The starting design is an antibody Fv that sits across the helices of a WXG100 family type VII secretion target from Nocardioides. Its heavy chain (HC) mostly covers one helix, while the light chain (LC) and the third HC loop reach another.

Target: MIVSGKLALDRNAHATASTSLSSRLQDIEARRRTAESTVGSLLASWRGDASAHFTTRWQEWDDAANEVIDSLSALLAALDLAREELVDVDESIVVVPRQLDRRLG

Starting design: VH: QVQLQQWGAGLLKPSETLSLTCAVYGGSFSIYYWSWIRQPPGKGLEWIGEILSSGSSYYNPSLKSRVTISVDTSKNQFSLKLSSVTAADTAVYYCARETILRGGYGFANWGQGTLVTVSS VL: DVVMTQSPLSLPVTPGEPASISCRSSQSLLYSDGYNYLDWYLQKPGQSPQLLIYLASNRASGVPDRFSGSGSGTDFTLKISRVEAEDVGVYYCMQSLYGTRTFGQGTKVEIK

Here is the predicted structure of the unmutated complex.
């Protein structure tokens, strides 16, 4: 079945992309989280104008990191929604529809 | 609706290693921190640590030298090991889920709890 | 080290009356993004904790609107506008800023 074969390849490519994006997202969060822990330890006993300036730079970096994480999460959600739609279409054509949960759980 | 179900040995001798497993049902395993929290009898809650499904883990500094949290993505499970236990480690142990997203929820999903008793 | 201090530690209540619980943090929980990283949890007798309030003032899904959170920086309050019998249990605040999670000691709410 030509449509089924092409959709199966498309689903595999989407699943691979979803896995790769999830891995990248978690890698970025892990680096942010490790930096957060290091900064937290440093600032636990460090006071003064220099520590206040450092804190400002840290918060700017942390905000930017979270923007990247939010964007990647949105991309991952969009990709997973598109993959679910491909599965729903393929199953409607070939088999009796099964309940597929379109939530990311 | 996500569910966390946990199990493991509930009675230990001093110096043994505590080992608990938490299974995740009905939800995505990615984009969350998977955490362990404990509560000694009659006392408050203490965060033990957390892990991403990629394997990156972060621990309460007071426990870090004895704690290992691990993940098995093929089974949607994560586990806690706490080495060299003493009576002070007697507690109800909970697994819990927390989003990595800024502005998201705290610990919105919890396991049922497992009492671990360390004999004196 | 972030220390979370709750008061009172024990709070006997009469159903239908309001209740208020205080939580103080040794360090500010207000971050540059404008959020206060302070949650409230209820642990009913024999149950796992459940999230009530996140980011100081947002009710979690399914939490009745008689629960409200307020405060900023180091001082936070959980209010129950009209206590119900089902509200008994231990209430915990928790901070999630500074790379750790730290709970308050808990406030036991019980019917007098």

Numbering is sequential along each chain, and binder residues carry an HC or LC prefix. Every structure and outcome here reflects a model's prediction, and nothing has been measured at the bench.

HC Ile31 and HC Ile100 pack on target Leu25, HC Ser53 and HC Ser54 hydrogen-bond to target Gln26, and HC Tyr33 to target Glu29. Target Arg33 is surrounded by a salt bridge from HC Glu50, the rings of HC Tyr33 and HC Tyr58, and a backbone hydrogen bond from LC Gly99. Across the site, LC Tyr31 engages target Gln59 and Asp62. This design is the template, the basis for each variant until something outperforms it.

The first variant changes HC tyrosine 58 to phenylalanine, HC arginine 102 to phenylalanine and LC serine 96 to aspartate. It is predicted to bind far worse. HC Tyr58 hydrogen-bonds to target Thr34 and the Ala30 backbone, and phenylalanine lacks the hydroxyl for that. HC Arg102 rests on target Asn66, in an acidic neighborhood that should suit a positive charge. LC Ser96 has no stable contact. The model cannot place the variant reliably, so these explanations are inferences from the template.

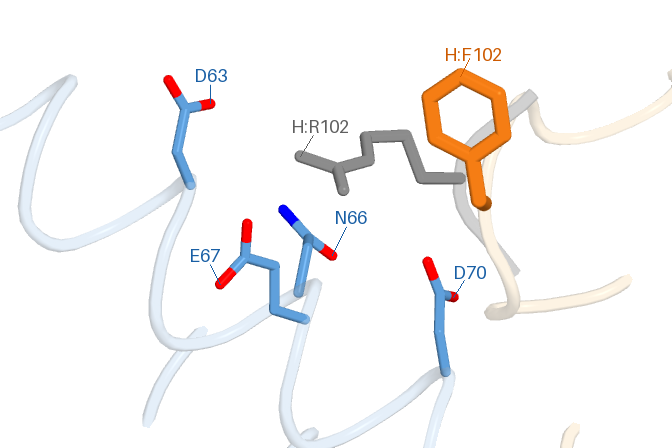
HC arginine 102 to phenylalanine, overlaid on the template's pose near target Asp63, Asn66, Glu67 and Asp70, with the old side chain gray, the new one orange and the target blue. Each close-up shows one of several predicted models, with close polar atoms joined by dashes; the description keeps to bonds found in a majority of the models.

With HC threonine 99 to glutamate and LC tyrosine 98 to glycine, the predicted effect is strongly negative. Neither original residue touches the target consistently, and no dependable pose emerges, so the contacts leave this unexplained.

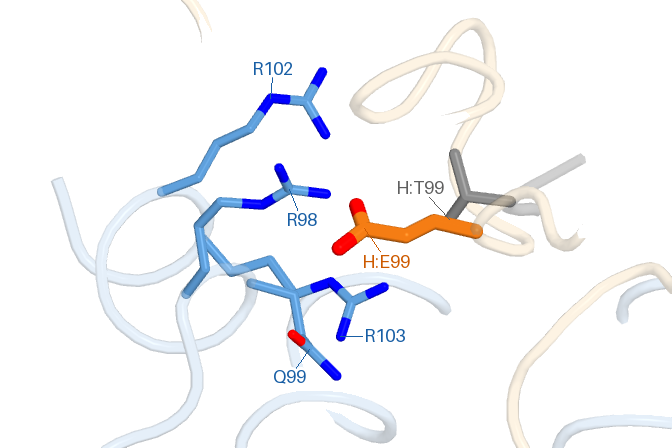
HC threonine 99 to glutamate, with target Arg98, Gln99, Arg102 and Arg103.

Pairing HC serine 28 to aspartate with HC arginine 102 to leucine makes binding much less likely, by the model. HC Ser28 has no regular partner, whereas HC Arg102 packs on target Asn66. Leucine keeps some hydrocarbon bulk but drops the charge, and both substitutions make the binder more negative against a largely acidic surface. That may be why the docking becomes uncertain.

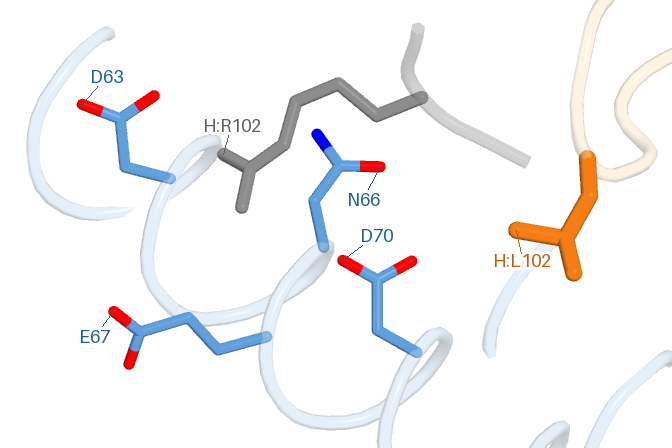
HC arginine 102 to leucine on the template's pose, near target Asp63, Asn66, Glu67 and Asp70.

Next come HC glutamate 50 to glutamine, HC serine 56 to aspartate and HC arginine 102 to threonine. Predicted binding is far worse. Glutamine resembles glutamate in shape but cannot form the salt bridge to target Arg33. Threonine shortens the side chain lying on target Asn66, and aspartate puts a charge where HC Ser56 grazes target Ala30. With no credible pose, any of these could be responsible.

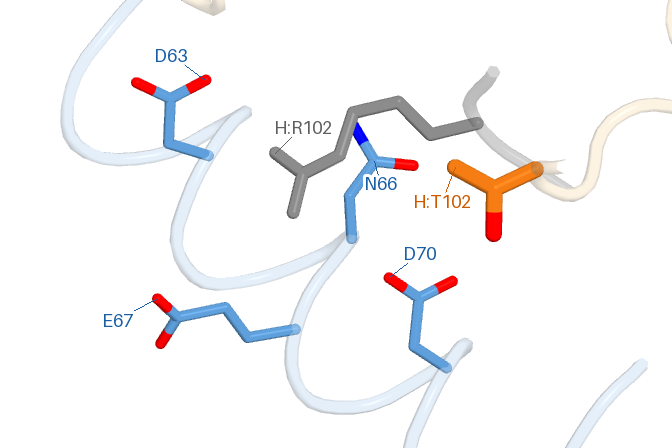
HC arginine 102 to threonine on the template's pose, near target Asp63, Asn66, Glu67 and Asp70.

Changing HC glycine 27 to serine and HC tyrosine 33 to isoleucine has a large negative predicted effect. HC Tyr33 lies against target Glu29 and Arg33 while hydrogen-bonding to the glutamate, and isoleucine offers neither a flat ring nor a hydroxyl. HC Gly27 makes no steady contact, though glycines often permit turns that other residues strain. The model settles on no clear arrangement.

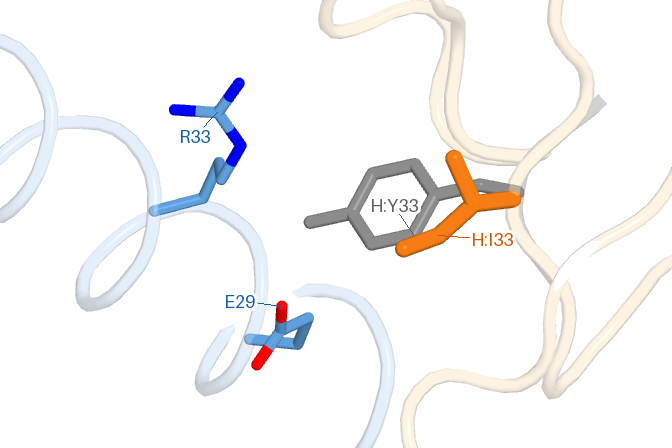
HC tyrosine 33 to isoleucine, with target Glu29 and Arg33.

A variant carrying HC glycine 27 to threonine, HC tyrosine 58 to serine and HC leucine 101 to phenylalanine is predicted to bind much worse. Serine retains a hydroxyl but gives up the ring that packs on target Arg33 and Thr34. HC Leu101 only brushes target Ile69, Asp70 and Ser73, and the pose is too uncertain to show what a larger side chain does there, or whether losing the glycine matters.

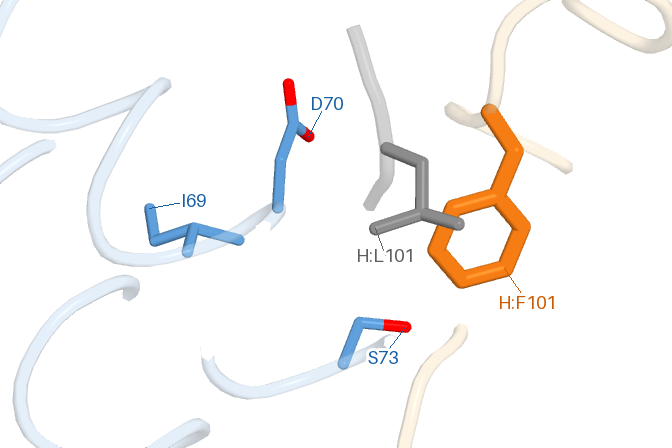
HC leucine 101 to phenylalanine on the template's pose, near target Ile69, Asp70 and Ser73.

HC tyrosine 58 to phenylalanine and HC arginine 102 to phenylalanine return, now with LC serine 96 to phenylalanine. The model rates this variant far less likely to bind and cannot position it with confidence. Since aspartate and phenylalanine at LC 96 give the same result, suspicion falls on the shared HC pair, although the serine itself could be needed.

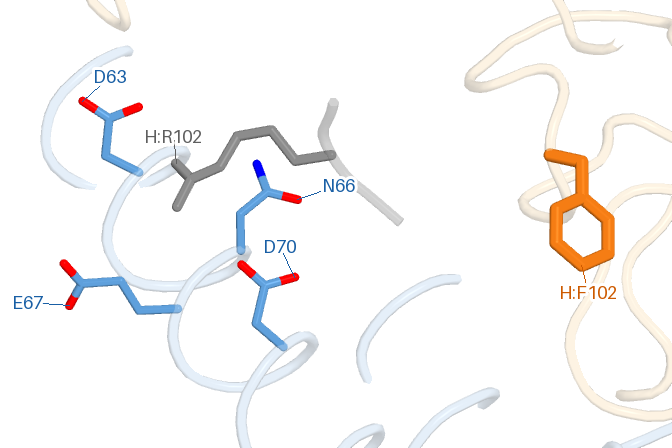
HC arginine 102 to phenylalanine on the template's pose, with target Asp63, Asn66, Glu67 and Asp70.

Combining HC tyrosine 58 to phenylalanine and HC arginine 102 to phenylalanine with HC glycine 104 to phenylalanine is predicted to bind far worse as well. HC Gly104 has no lasting contact, and a ring could crowd its loop. Docking is again unreliable, this time with LC Ser96 intact, which strengthens the case against the shared pair without separating its members.

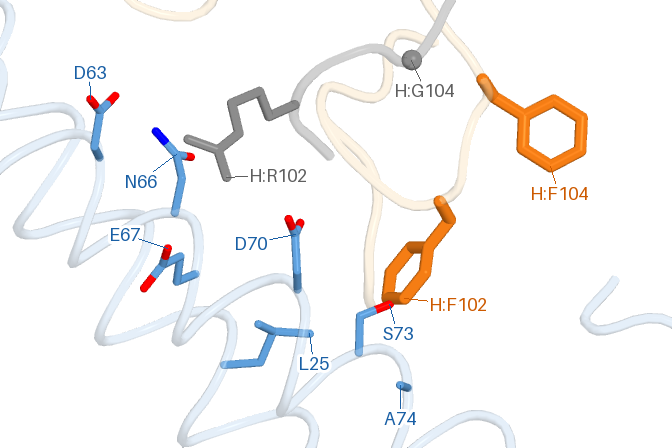
HC arginine 102 and HC glycine 104, both to phenylalanine, on the template's pose near target Leu25, Asp63, Asn66, Glu67, Asp70 and Ser73.

For HC glycine 27 to phenylalanine, LC aspartate 33 to glutamate and LC arginine 101 to methionine, the predicted effect is sharply negative. Methionine removes a positive charge near target Arg33, which should relieve repulsion. However, glutamate lengthens an acid that already skims target Asp63, and the loop glycine is gone. No trustworthy pose is available to weigh these effects.

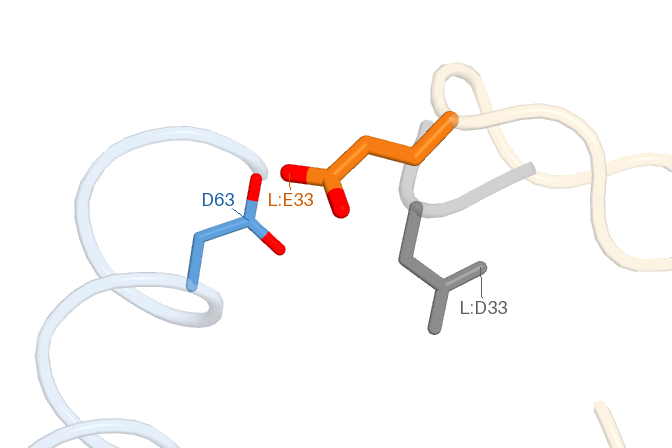
LC aspartate 33 to glutamate on the template's pose, beside target Asp63.

HC serine 53 to leucine together with HC arginine 102 to tyrosine leaves a variant much less likely to bind, by the model. HC Ser53 hydrogen-bonds to target Gln26 through both backbone and side chain, and leucine cannot supply the latter. Tyrosine can donate a hydrogen bond near target Asn66 but brings no positive charge. The placement is unresolved, so both remain suspects.

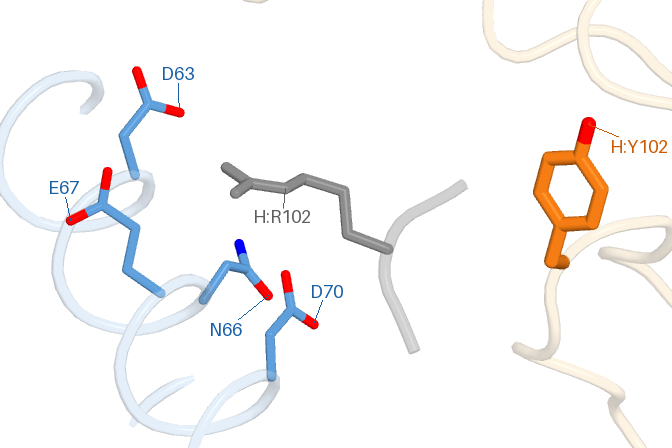
HC arginine 102 to tyrosine on the template's pose, near target Asp63, Asn66, Glu67 and Asp70.

The substitutions HC isoleucine 31 to glutamate, HC tyrosine 33 to threonine and HC leucine 52 to glycine give far worse predicted binding. The original residues pack along one target helix, on Leu25, Glu29, Ala30 and Arg33. Putting a charge against the leucine while shrinking the other side chains plausibly strips away that fit, and the model finds no convincing alternative.

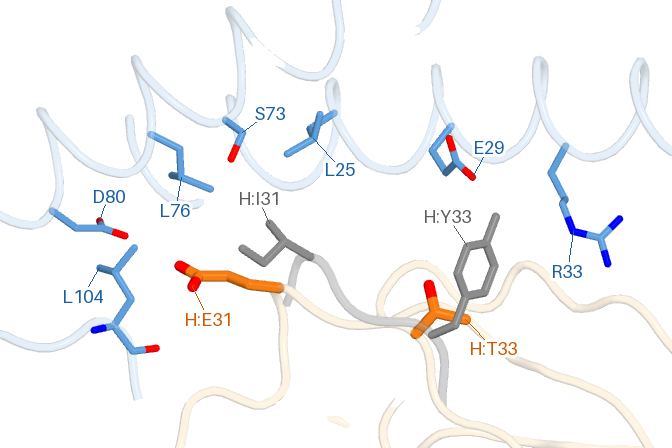
HC isoleucine 31 to glutamate and HC tyrosine 33 to threonine on the template's pose, with target Leu25, Glu29, Arg33, Leu76 and Asp80.

With HC glutamate 98 to arginine and LC tyrosine 98 to glycine, the variant is predicted to bind better. Neither position had a steady contact before. Now HC Arg98 sits near the like charge of target Arg33, and LC Gly98 just reaches target Glu36. The pose shifts, with HC Tyr33 gaining a hydrogen bond to target Arg33 and HC Leu52 easing off target Ala30.

The new contacts alone hardly explain the gain. Swapping an acid for a base may suit the acidic site overall, but the glycine could contribute too. It also appeared alongside HC Glu99, which makes that glutamate the likelier cause of the earlier drop. Both substitutions carry forward in the new template.

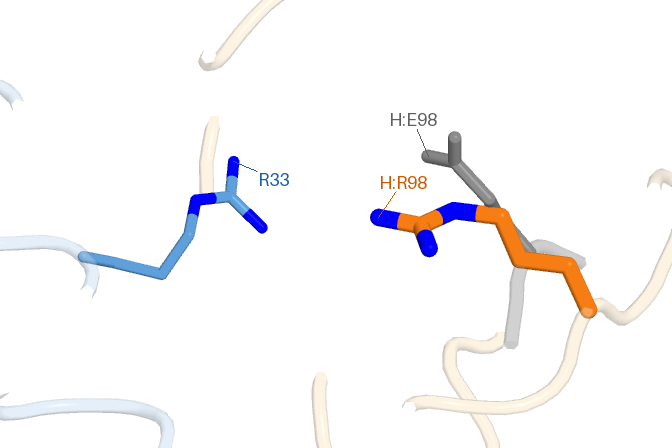
HC glutamate 98 to arginine, beside target Arg33.

On this template, HC leucine 52 to phenylalanine plus LC tyrosine 31 to tryptophan has a strongly negative predicted effect. HC Leu52 lightly touches target Gln26, Glu29 and Ala30, while LC Tyr31 packs on target Gln59 and Asp62 and hydrogen-bonds to the aspartate. Both replacements are bulkier, and tryptophan lacks the hydroxyl. Crowding or the lost bond could explain why no firm pose is found.

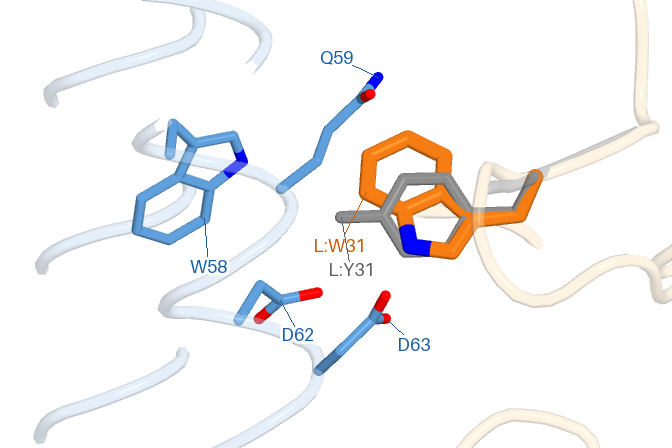
LC tyrosine 31 to tryptophan on the template's pose, near target Trp58, Gln59, Asp62 and Asp63.

Another variant takes HC serine 53 to phenylalanine, HC tyrosine 58 to proline and HC leucine 101 to phenylalanine. By the model, it is far less likely to bind. HC Phe53 keeps only the backbone hydrogen bond to target Gln26, while HC Pro58 still packs on target Arg33 and HC Phe101 on target Ser73. In the shifted pose, HC Ser30 bonds to target Gln26 and HC Leu52 regains target Ala30. However, HC Arg102 loses the salt bridge it makes with target Asp63 in the template, and LC Arg101 approaches target Arg33. The polar losses and added repulsion probably outweigh the gains.

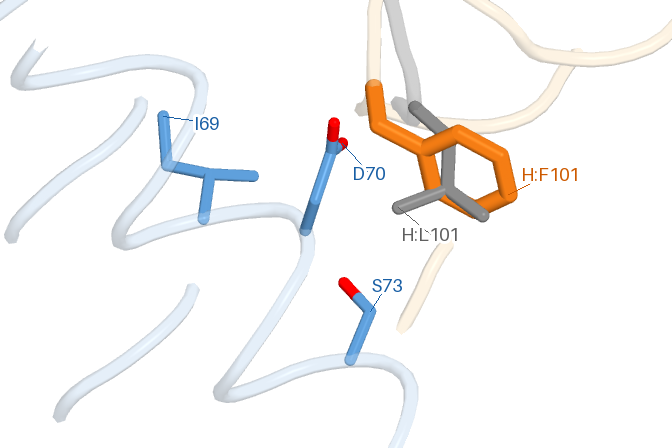
HC leucine 101 to phenylalanine, with target Ile69, Asp70 and Ser73.

HC isoleucine 100 to phenylalanine with LC glycine 98 to leucine leaves predicted binding about the same. The ring keeps isoleucine's packing on target Leu25, Glu29 and Ile69 and adds Gln26, while LC Leu98 has no consistent contact. As the pose moves, HC Leu52 packs on target Ala30, HC Ser54 stops packing on target Gln26, and LC Arg101 nears target Arg33. These changes seem to cancel, and the template stays.

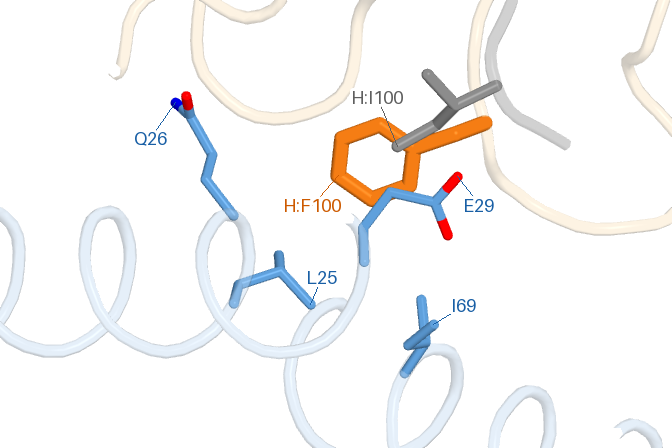
HC isoleucine 100 to phenylalanine, with target Leu25, Gln26, Glu29 and Ile69.

Changing HC serine 54 to alanine, HC isoleucine 100 to methionine and HC leucine 101 to phenylalanine gives better predicted binding. HC Ala54 preserves the packing and backbone hydrogen bond to target Gln26, neither of which needs a hydroxyl. Flexible HC Met100 still covers target Leu25, Glu29 and Ile69, and HC Phe101 extends from target Ser73 onto Ile69 and Asp70. With a shift in pose, HC Ser30 hydrogen-bonds to target Ser22 and Gln26 and HC Ile31 reaches target Leu76, though HC Tyr33 no longer packs on target Arg33.

Broader packing is a plausible reason, but no substitution is isolated. Both earlier variants with HC Phe101 also replaced HC Tyr58, so their results may reflect its companions. All three substitutions are kept.

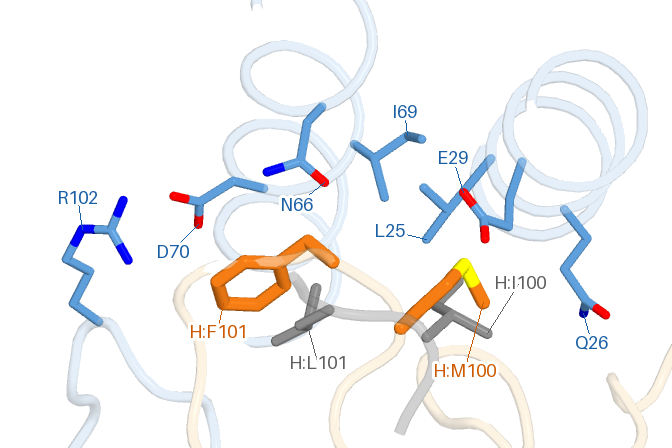
HC leucine 101 to phenylalanine and HC isoleucine 100 to methionine, with target Leu25, Gln26, Glu29, Asn66, Ile69 and Asp70.

This is the best design overall, carrying HC Ala54, HC Arg98, HC Met100, HC Phe101 and LC Gly98. It is predicted to bind far better than the start, with a confidently modelled interface.

Final design: VH: QVQLQQWGAGLLKPSETLSLTCAVYGGSFSIYYWSWIRQPPGKGLEWIGEILSAGSSYYNPSLKSRVTISVDTSKNQFSLKLSSVTAADTAVYYCARRTMFRGGYGFANWGQGTLVTVSS VL: DVVMTQSPLSLPVTPGEPASISCRSSQSLLYSDGYNYLDWYLQKPGQSPQLLIYLASNRASGVPDRFSGSGSGTDFTLKISRVEAEDVGVYYCMQSLGGTRTFGQGTKVEIK

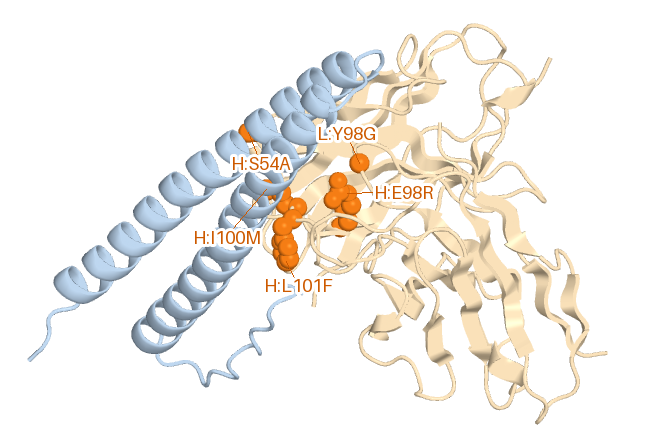
The whole final complex, with the target pale blue, the binder pale orange and side chains that differ from the start as orange spheres.

For this target, the predictions favor hydrophobic side chains at HC 31, 100 and 101, covering target Leu25, Ile69 and Leu76. Around target Gln26 they favor small residues, with serine at HC 30 and 53 and alanine accepted at HC 54. Target Glu29 and Arg33 are served by tyrosines at HC 33 and 58, glutamate at HC 50 and the backbone of LC Gly99. The acidic patch calls for arginine at HC 102, which ends up forming salt bridges with target Asp62 and Asp63, supported by hydrogen bonds from LC Tyr31 and LC Ser32.

The predictions argue against adding acids to the loops, removing the charge at HC 102, replacing the contacting tyrosines, putting bulk at HC 53 or giving up HC Gly27. Each of those changes came with other substitutions, so treat them as warnings from the model rather than proven individual effects.